Side-chain replacements in a minibinder for calcium and integrin-binding protein 1

The starting design is a 63-residue minibinder modelled against calcium and integrin-binding protein 1 from Obtectomera.

Target: MGSSQSYPGLTQDVLEDYASLTYLNKGEILYLMKKFYSIGPEKIQHDFHHRFSREDILSKFHVLENNPFQDRIFSVFSSKNDDCFSFEDLVDLCSAMSAECPAVVKAAWAFRIFDLDGDNQITANDINGIVDRLTLNTKGDNVENCLDQESKRQIAKVILDEIKENARFVRRFGPPEKNCVPWWY

Starting binder: MNILGLSKEEAKEKRKELEKKPIKDFTPKDRVIFFLPFGKNFFFPFKDKEDKEEILEILKNLR

Backbone model:
């Protein structure tokens, strides 16, 4: 019938829906649920739509733990703006970040992530914040790994050019901000 | 587009290498190379080899 692991709210029909409406395959969705469920199995058993805190999510999803845009990812993908993820929020994030996700969809999500103050404009302050996050030296870095000011200016120009290209791309093919709701809703 | 002295092709190859490296171990140069082509592989949710292997096993067992 199914695997030896069963998740009450993730029936075969729901799994089919996620696989058909996202850029994730069934194996990826089940793996996400395995990890998500392991945060608090009793919580999910009682409420499939339970929302775990950022700290709880990071305990099982290490790729987010070290992401320089972690705070923005939670801000953009937390559907209730509560810094928590439901399983649906996690699926939405992973679908948007999948290699199978089309460039126009990624660009729409990227614009929201890079809009650090949420005003639907990417300003010089936003660009500086992006550069700072990307170039932040960690304690383990030696001097030869540090990026000089000319490299930082080059990075800022690349970001600006990419934002201009993404803005034209989103305007041409993507929805306005009110229509940036993921298509799988 | 050239980034930090790398051609577009060199950057693609470096990104493939970085997919195998834990993000916590990225240098600032690694982060720039990996995250700048936002809209492609900005964040790969199943980056670790262990993740990929377990997903393949799950798919195999769904037959």
């Amino acid at each position: 019938m199914g695997s030896s692991q069963s998740y009450p709210g993730l029936t075969q029909d729901v799994l089919e829906d996620y696989a058909s409406l996202t850029y994730l395959n069934k194996g990826e969705i089940l793996y996400l649920m395995k990890k998500f469920y392991s945060i608090g199995p009793e919580k999910i058993q009682h409420d499939f739509h339970h929302r775990f805190s950022r700290e709880d999510i990071l305990s099982k999803f290490h790729v987010l733990e070290n992401n320089p845009f972690q705070d923005r990812i939670f801000s953009v993908f937390s559907s209730k703006n509560d810094d928590c993820f439901s399983f649906e929020d996690l699926v939405d994030l992973c679908s948007a970040m999948s290699a199978e996700c089309p460039a126009v969809v990624k660009a729409a999500w990227a614009f929201r992530i890079f809009d650090l103050d949420g005003d639907n404009q990417i300003t010089a302050n936003d660009i500086n914040g992006i550069v700072d996050r990307l170039t932040l030296n960690t304690k383990g870095d030696n001097v030869e790994n540090c990026l000089d000011q000319e490299s930082k200016r080059q990075i800022a120009k690349v970001i600006l050019d990419e934002i201009k290209e993404n803005a034209r791309f989103v305007r041409r093919f993507g929805p306005p901000e009110k229509n940036c709701v993921p298509w799988w809703y | 587009m050239n980034i930090l002295g790398l051609s577009k092709e060199e950057a693609k190859e470096k990104r493939k290498e970085l997919e195998k490296k834990p993000i916590k171990d990225f240098t600032p140069k690694d982060r720039v190379i990996f995250f700048l082509p936002f809209g492609k592989n900005f964040f790969f949710p199943f980056k670790d080899k262990e993740d990929k292997e377990e997903i393949l096993e799950i798919l195999k067992n769904l037959r």

The binder's second helix lies along target Leu147, Ile155 and Val158, and its third along target Gly27 and Tyr31. Between them, a phenylalanine-rich loop covers a hydrophobic surface around target Met97. All structures and outcomes here are computed, not measured, and real binding may differ.

Each variant alters the binder and is compared with the baseline, the best design so far.

Problem: Is the loop variant Asn41→Gly predicted to bind more strongly or more weakly than the baseline?

Solution: Neither, about on par. Neither side chain holds a steady target contact, so there is apparently little to lose. Asn41 stays.

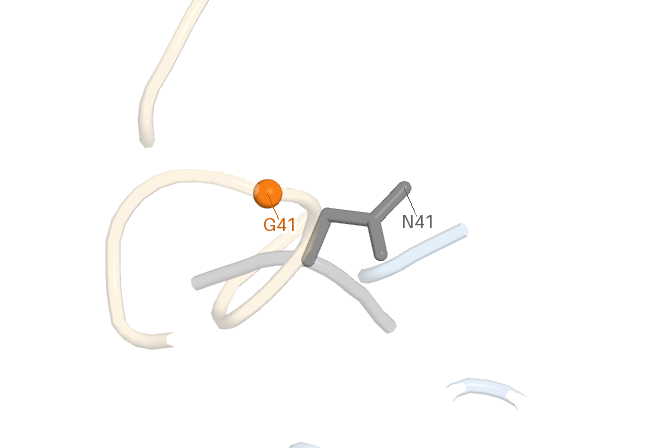
Asn41→Gly, with no target residue near enough to draw; close-ups show old side chains gray, new ones orange and target residues blue. Throughout, dashed lines are the polar contacts of just the one model drawn; the text follows the consensus of the predictions, so the two can differ.

Problem: Is Ile55→Ser, in the third helix, expected to weaken the interaction?

Solution: No, it is essentially unaffected. Isoleucine rests against target Gly27, Glu28 and Tyr31, but the serine variant's pose is uncertain, so contacts cannot explain the tie. Ile55 stays.

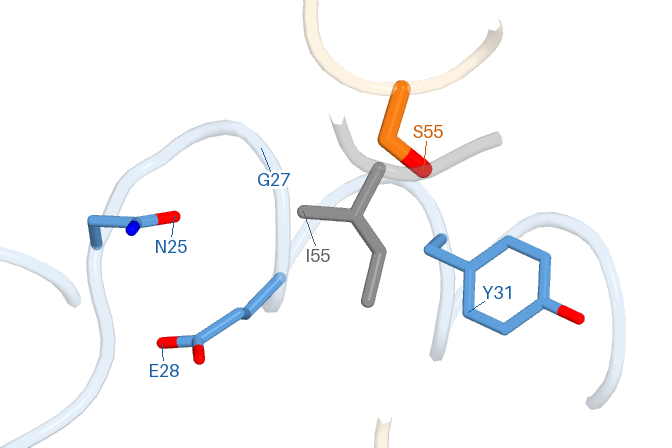
Ile55→Ser beside target Gly27, Glu28 and Tyr31.

Problem: How does Leu4→Arg, in the N-terminal loop, change predicted affinity?

Solution: It probably lowers it. Leucine touches target Leu147 and Ile155, greasy partners that may suit a charge poorly, though the variant cannot be placed reliably.

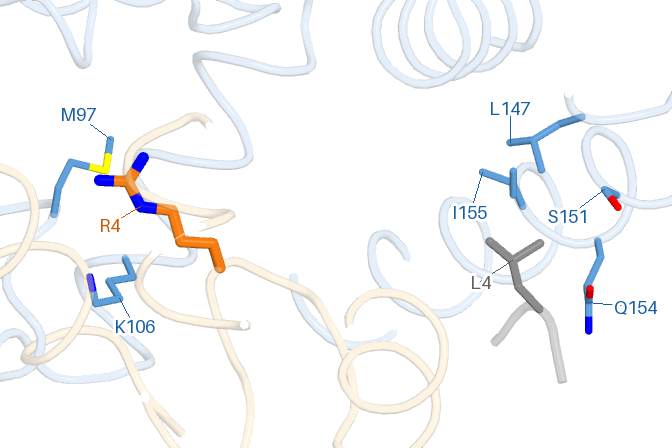
Leu4→Arg with target Leu147 and Ile155.

Problem: Classify predicted binding after Pro37→Leu, just past the second helix, as increased, decreased or unchanged.

Solution: Decreased. Proline only grazes target Glu162, and the new pose is uncertain. Proline's rigidity may help shape the loop.

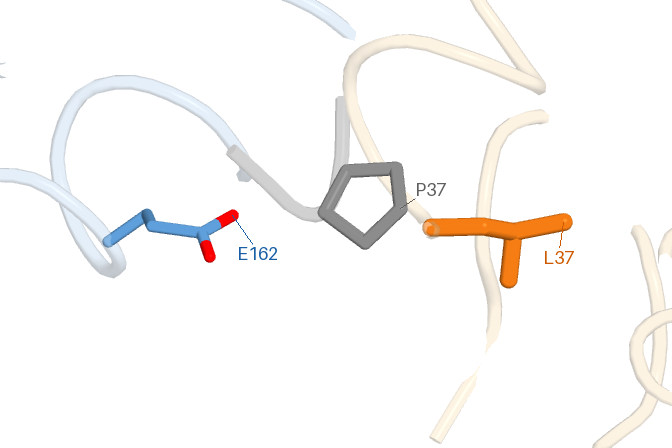
Pro37→Leu near target Glu162.

Problem: Is the second-helix variant Pro28→Leu a stronger or weaker binder in the model?

Solution: Weaker. Proline sits against target Thr135 and Leu147. Leucine may fit less well or disturb the helix, but no dependable pose shows which.

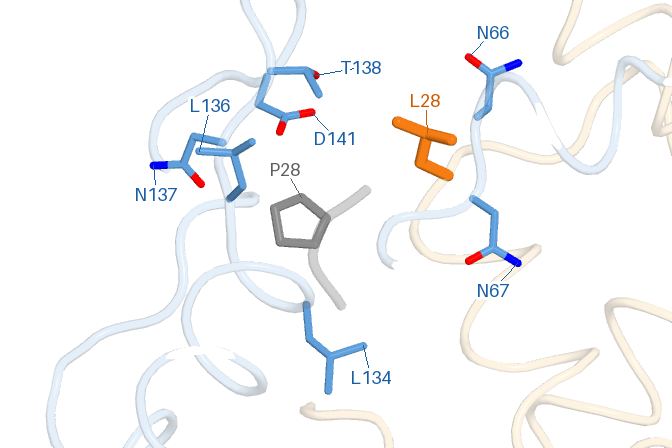
Pro28→Leu near target Leu134, Leu136 and Asn137.

Problem: Does Leu59→Asn, in the third helix, weaken the predicted interaction?

Solution: No, it tightens. Leucine merely leans on target Asn25 and Gly27, whereas asparagine hydrogen-bonds to Asn25 and the Gly27 backbone. An amide likely suits this polar spot better. This variant becomes the baseline.

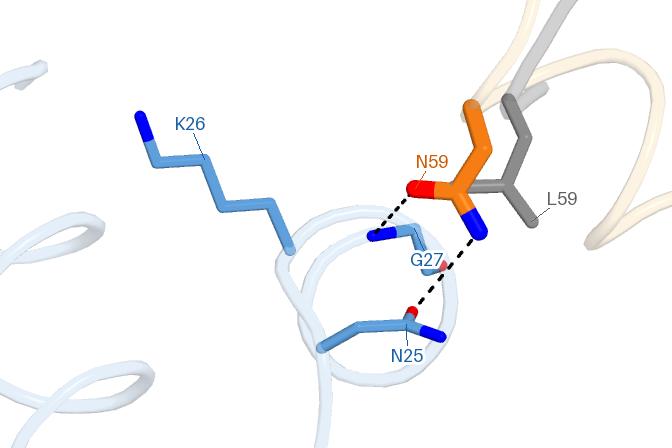
Leu59→Asn with target Asn25, Lys26 and Gly27.

Problem: How is Phe38→Val, in the central loop, expected to change affinity?

Solution: It probably raises it greatly. Phenylalanine contacts target Ala110 and Phe114, while valine nestles against Ala107 and Ala110. The smaller residue seems to let the binder settle: its Asn41 now hydrogen-bonds to the target Met97 backbone, Phe35 reaches target Phe69, and Ile23 moves from target Asn66 to Asn67. The baseline now carries Val38 and Asn59.

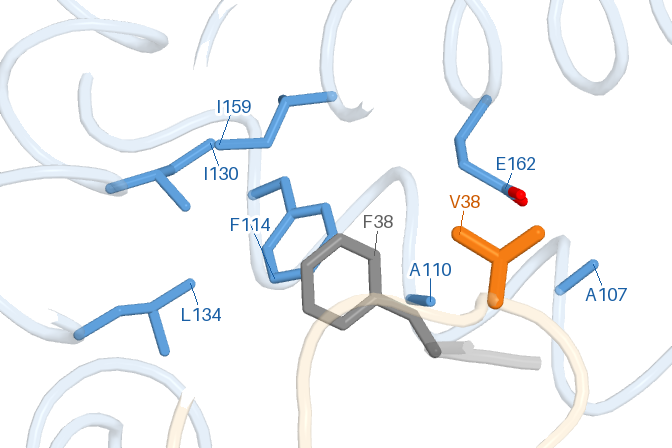
Phe38→Val with target Ala107, Ala110 and Phe114.

Problem: Classify the predicted effect of Asn41→Gly on binding in this baseline: increased, decreased or unchanged?

Solution: Sharply decreased. Asparagine now hydrogen-bonds to target Lys106 and the Met97 backbone, while glycine makes no lasting contact. The once neutral replacement likely hurts because Asn41 has since become engaged.

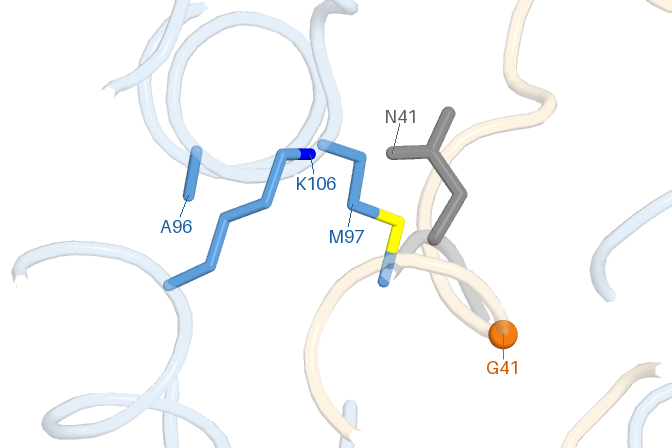
Asn41→Gly with target Ala96, Met97 and Lys106.

Problem: Is the loop variant Val38→Ile predicted to be stronger or weaker?

Solution: Much weaker. Isoleucine leaves target Ala107 and Ala110 for Phe114 and Ile159, with a backbone hydrogen bond to Glu162. Binder Asn41 loses its bond to target Met97. As with phenylalanine, extra bulk seems to unseat the loop.

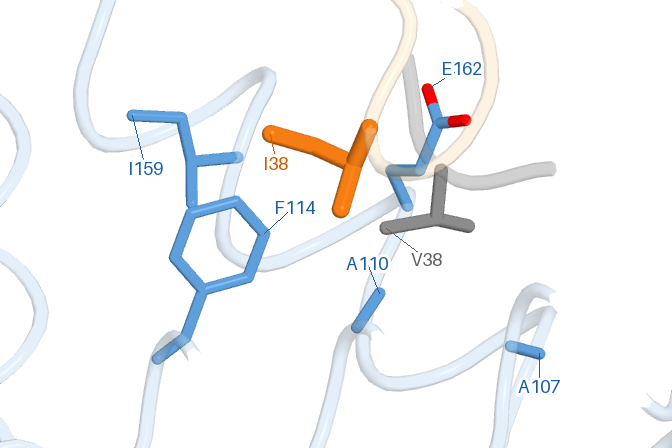
Val38→Ile with target Ala107, Ala110, Phe114 and Ile159.

Problem: Does Leu36→Ala, in the second helix, weaken the modelled interaction?

Solution: Yes. Leucine presses against target Val158 and Ile159, which alanine only brushes. The shorter side chain probably leaves this hydrophobic patch underfilled.

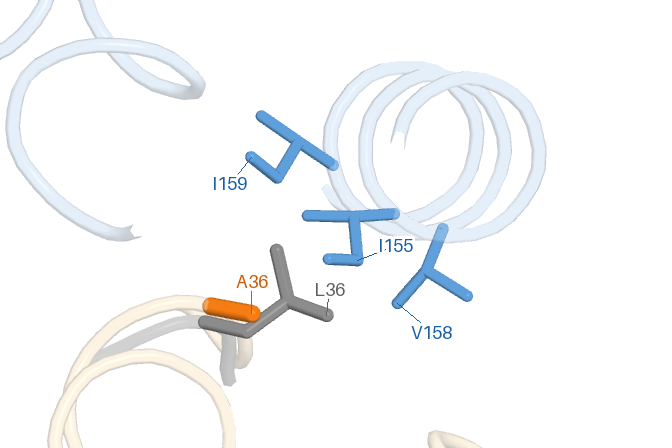
Leu36→Ala with target Ile155, Val158 and Ile159.

Problem: How does Phe44→Met, in the central loop, change predicted affinity?

Solution: It probably lowers it greatly. Both residues just skim target Val63, so direct contacts do not explain this. Elsewhere, binder Val38 slips from target Ala107 toward Phe114, hinting that the ring supports the loop's shape.

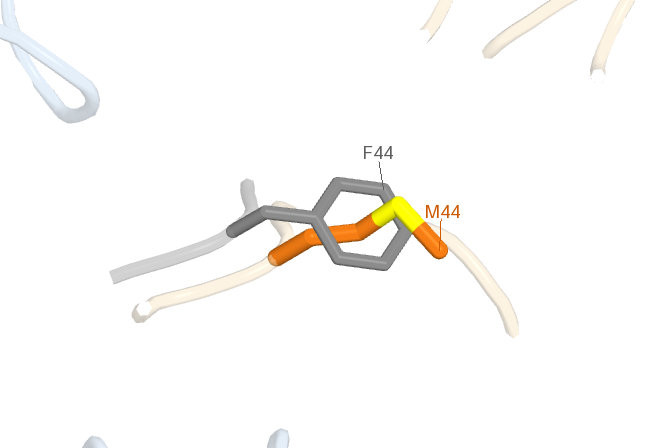
Phe44→Met, with no target residue near enough to draw.

Problem: Classify expected binding after Gly39→Met, in the central loop, as increased, decreased or unchanged.

Solution: Greatly decreased. Glycine lightly touches target Ala103, Lys106 and Ala107. Methionine reaches Ala107, Ala110, Phe111, Phe114 and Glu162, but binder Phe35 loses target Phe69 and Leu36 loses target Val158. Fitting it in apparently displaces its neighbors.

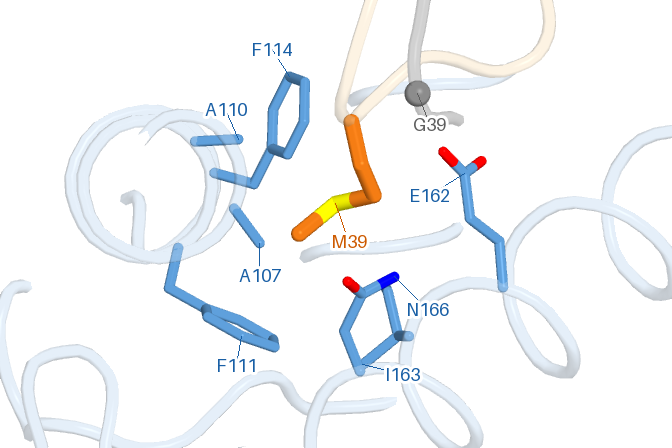
Gly39→Met with target Ala107, Ala110, Phe111 and Phe114.

Problem: Is Ile23→Ala, in the loop before the second helix, predicted to give a stronger or weaker binder?

Solution: Much weaker. Isoleucine meets target Asn67, while alanine meets Asn66 instead, and binder Phe35 and Val38 lose target Phe69 and Ala107, respectively. The larger side chain may brace the pose.

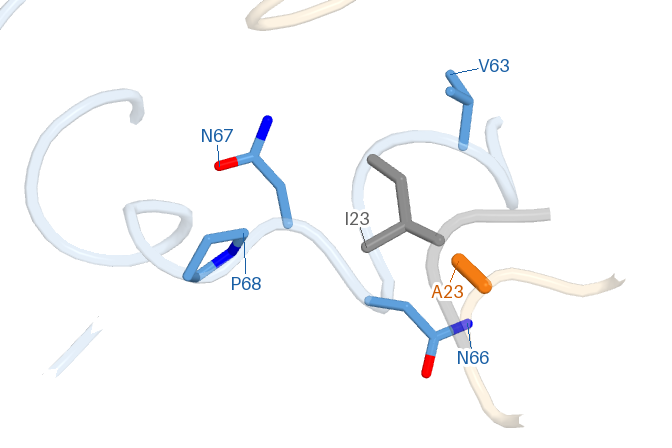
Ile23→Ala with target Asn66, Asn67 and Pro68.

Problem: Is Lys47→Leu, late in the central loop, expected to weaken the interaction?

Solution: Yes, severely. Lysine has no regular target partner. Leucine finds target Tyr31 and Cys94, but the binder shifts and its Arg31 loses packing with target Leu134. The new hydrophobic contact may pull it out of position.

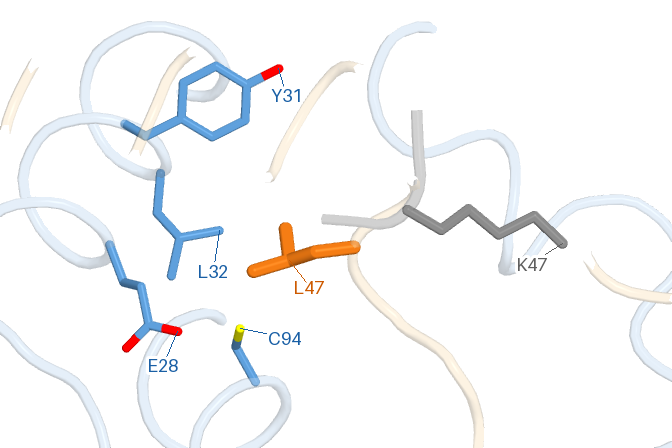
Lys47→Leu with target Tyr31 and Cys94.

Problem: How does Leu62→Phe, in the third helix, change modelled affinity?

Solution: It probably lowers it substantially. Phenylalanine keeps leucine's contacts with target Lys26 and Leu30 and adds Leu15. Yet binder Arg31 and Phe35 lose packing with target Leu134 and Phe69, respectively, so the ring may nudge the whole binder.

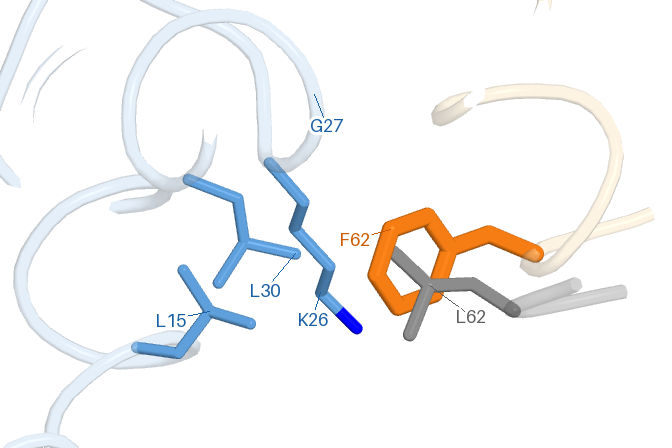
Leu62→Phe with target Leu15, Lys26 and Leu30.

Problem: Classify the predicted effect of Phe42→Leu, in the central loop, on binding: increased, decreased or unchanged?

Solution: Markedly decreased. Both residues touch target Phe69, Met97, Ala110, Ile113 and Phe114, with a backbone hydrogen bond to Asn67. Those contacts give no explanation, though a broad ring may fill the pocket better.

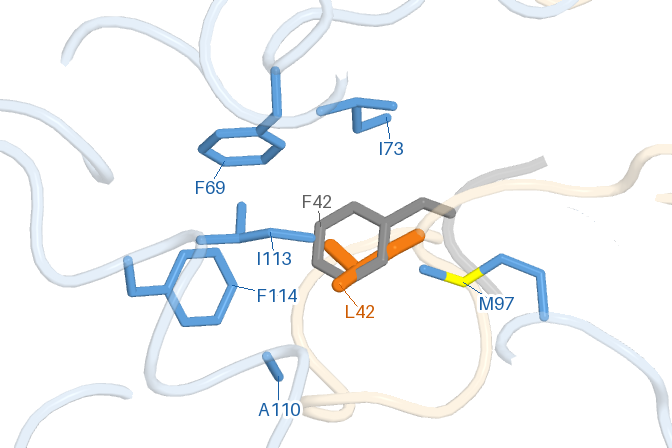
Phe42→Leu with target Phe69, Met97, Ile113 and Phe114.

Problem: Is the loop variant Lys40→Gln expected to bind more strongly or more weakly?

Solution: Far more weakly. Lysine scarcely meets target Lys106, and glutamine lies against target Trp184. The cause is unclear, although binder Ile23 touches target Asn66 again, as in most variants of this baseline, suggesting an easily disturbed pose.

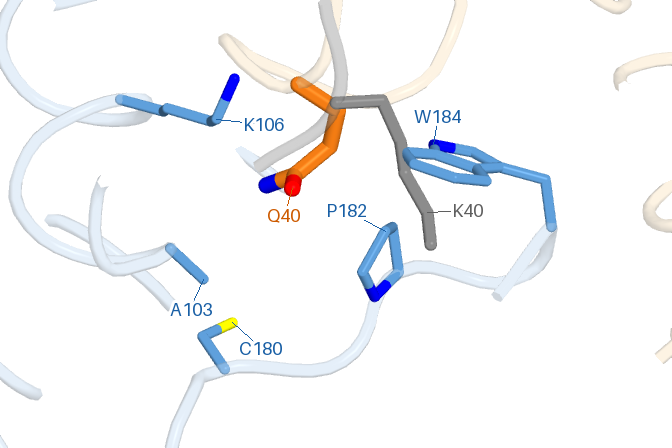
Lys40→Gln with target Lys106 and Trp184.

The best design carries Phe38→Val + Leu59→Asn. It is predicted to bind far better than the start, and its interface is modelled with confidence.

Final binder: MNILGLSKEEAKEKRKELEKKPIKDFTPKDRVIFFLPVGKNFFFPFKDKEDKEEILEINKNLR

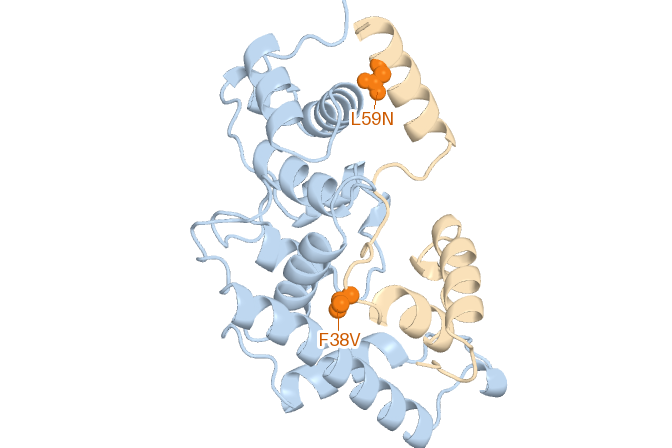
The final complex, target pale blue and binder pale orange, with the replaced side chains as orange spheres.

For this target, the predictions favor a hydrophobic core with well-placed polar partners. Binder Phe42 suits the pocket around target Phe69 and Phe114, flanked by Phe35 and Phe43, whose replacement is untested. Position 38 favors compact valine against target Ala107 and Ala110. Binder Leu36 covers target Val158 and Ile159, Leu4 and Pro28 meet target Leu147, and Ile23 meets target Asn67. Asparagine is favored at 59, facing target Asn25 and Gly27, and, with Val38 present, at 41, facing target Met97 and Lys106.

The predictions argue against extra bulk at binder positions 38, 39 and 62, smaller side chains at 23, 36 and 42, arginine at 4 and leucine at 47. They also favor keeping binder Pro37, Lys40 and Phe44, although these have little contact with the target.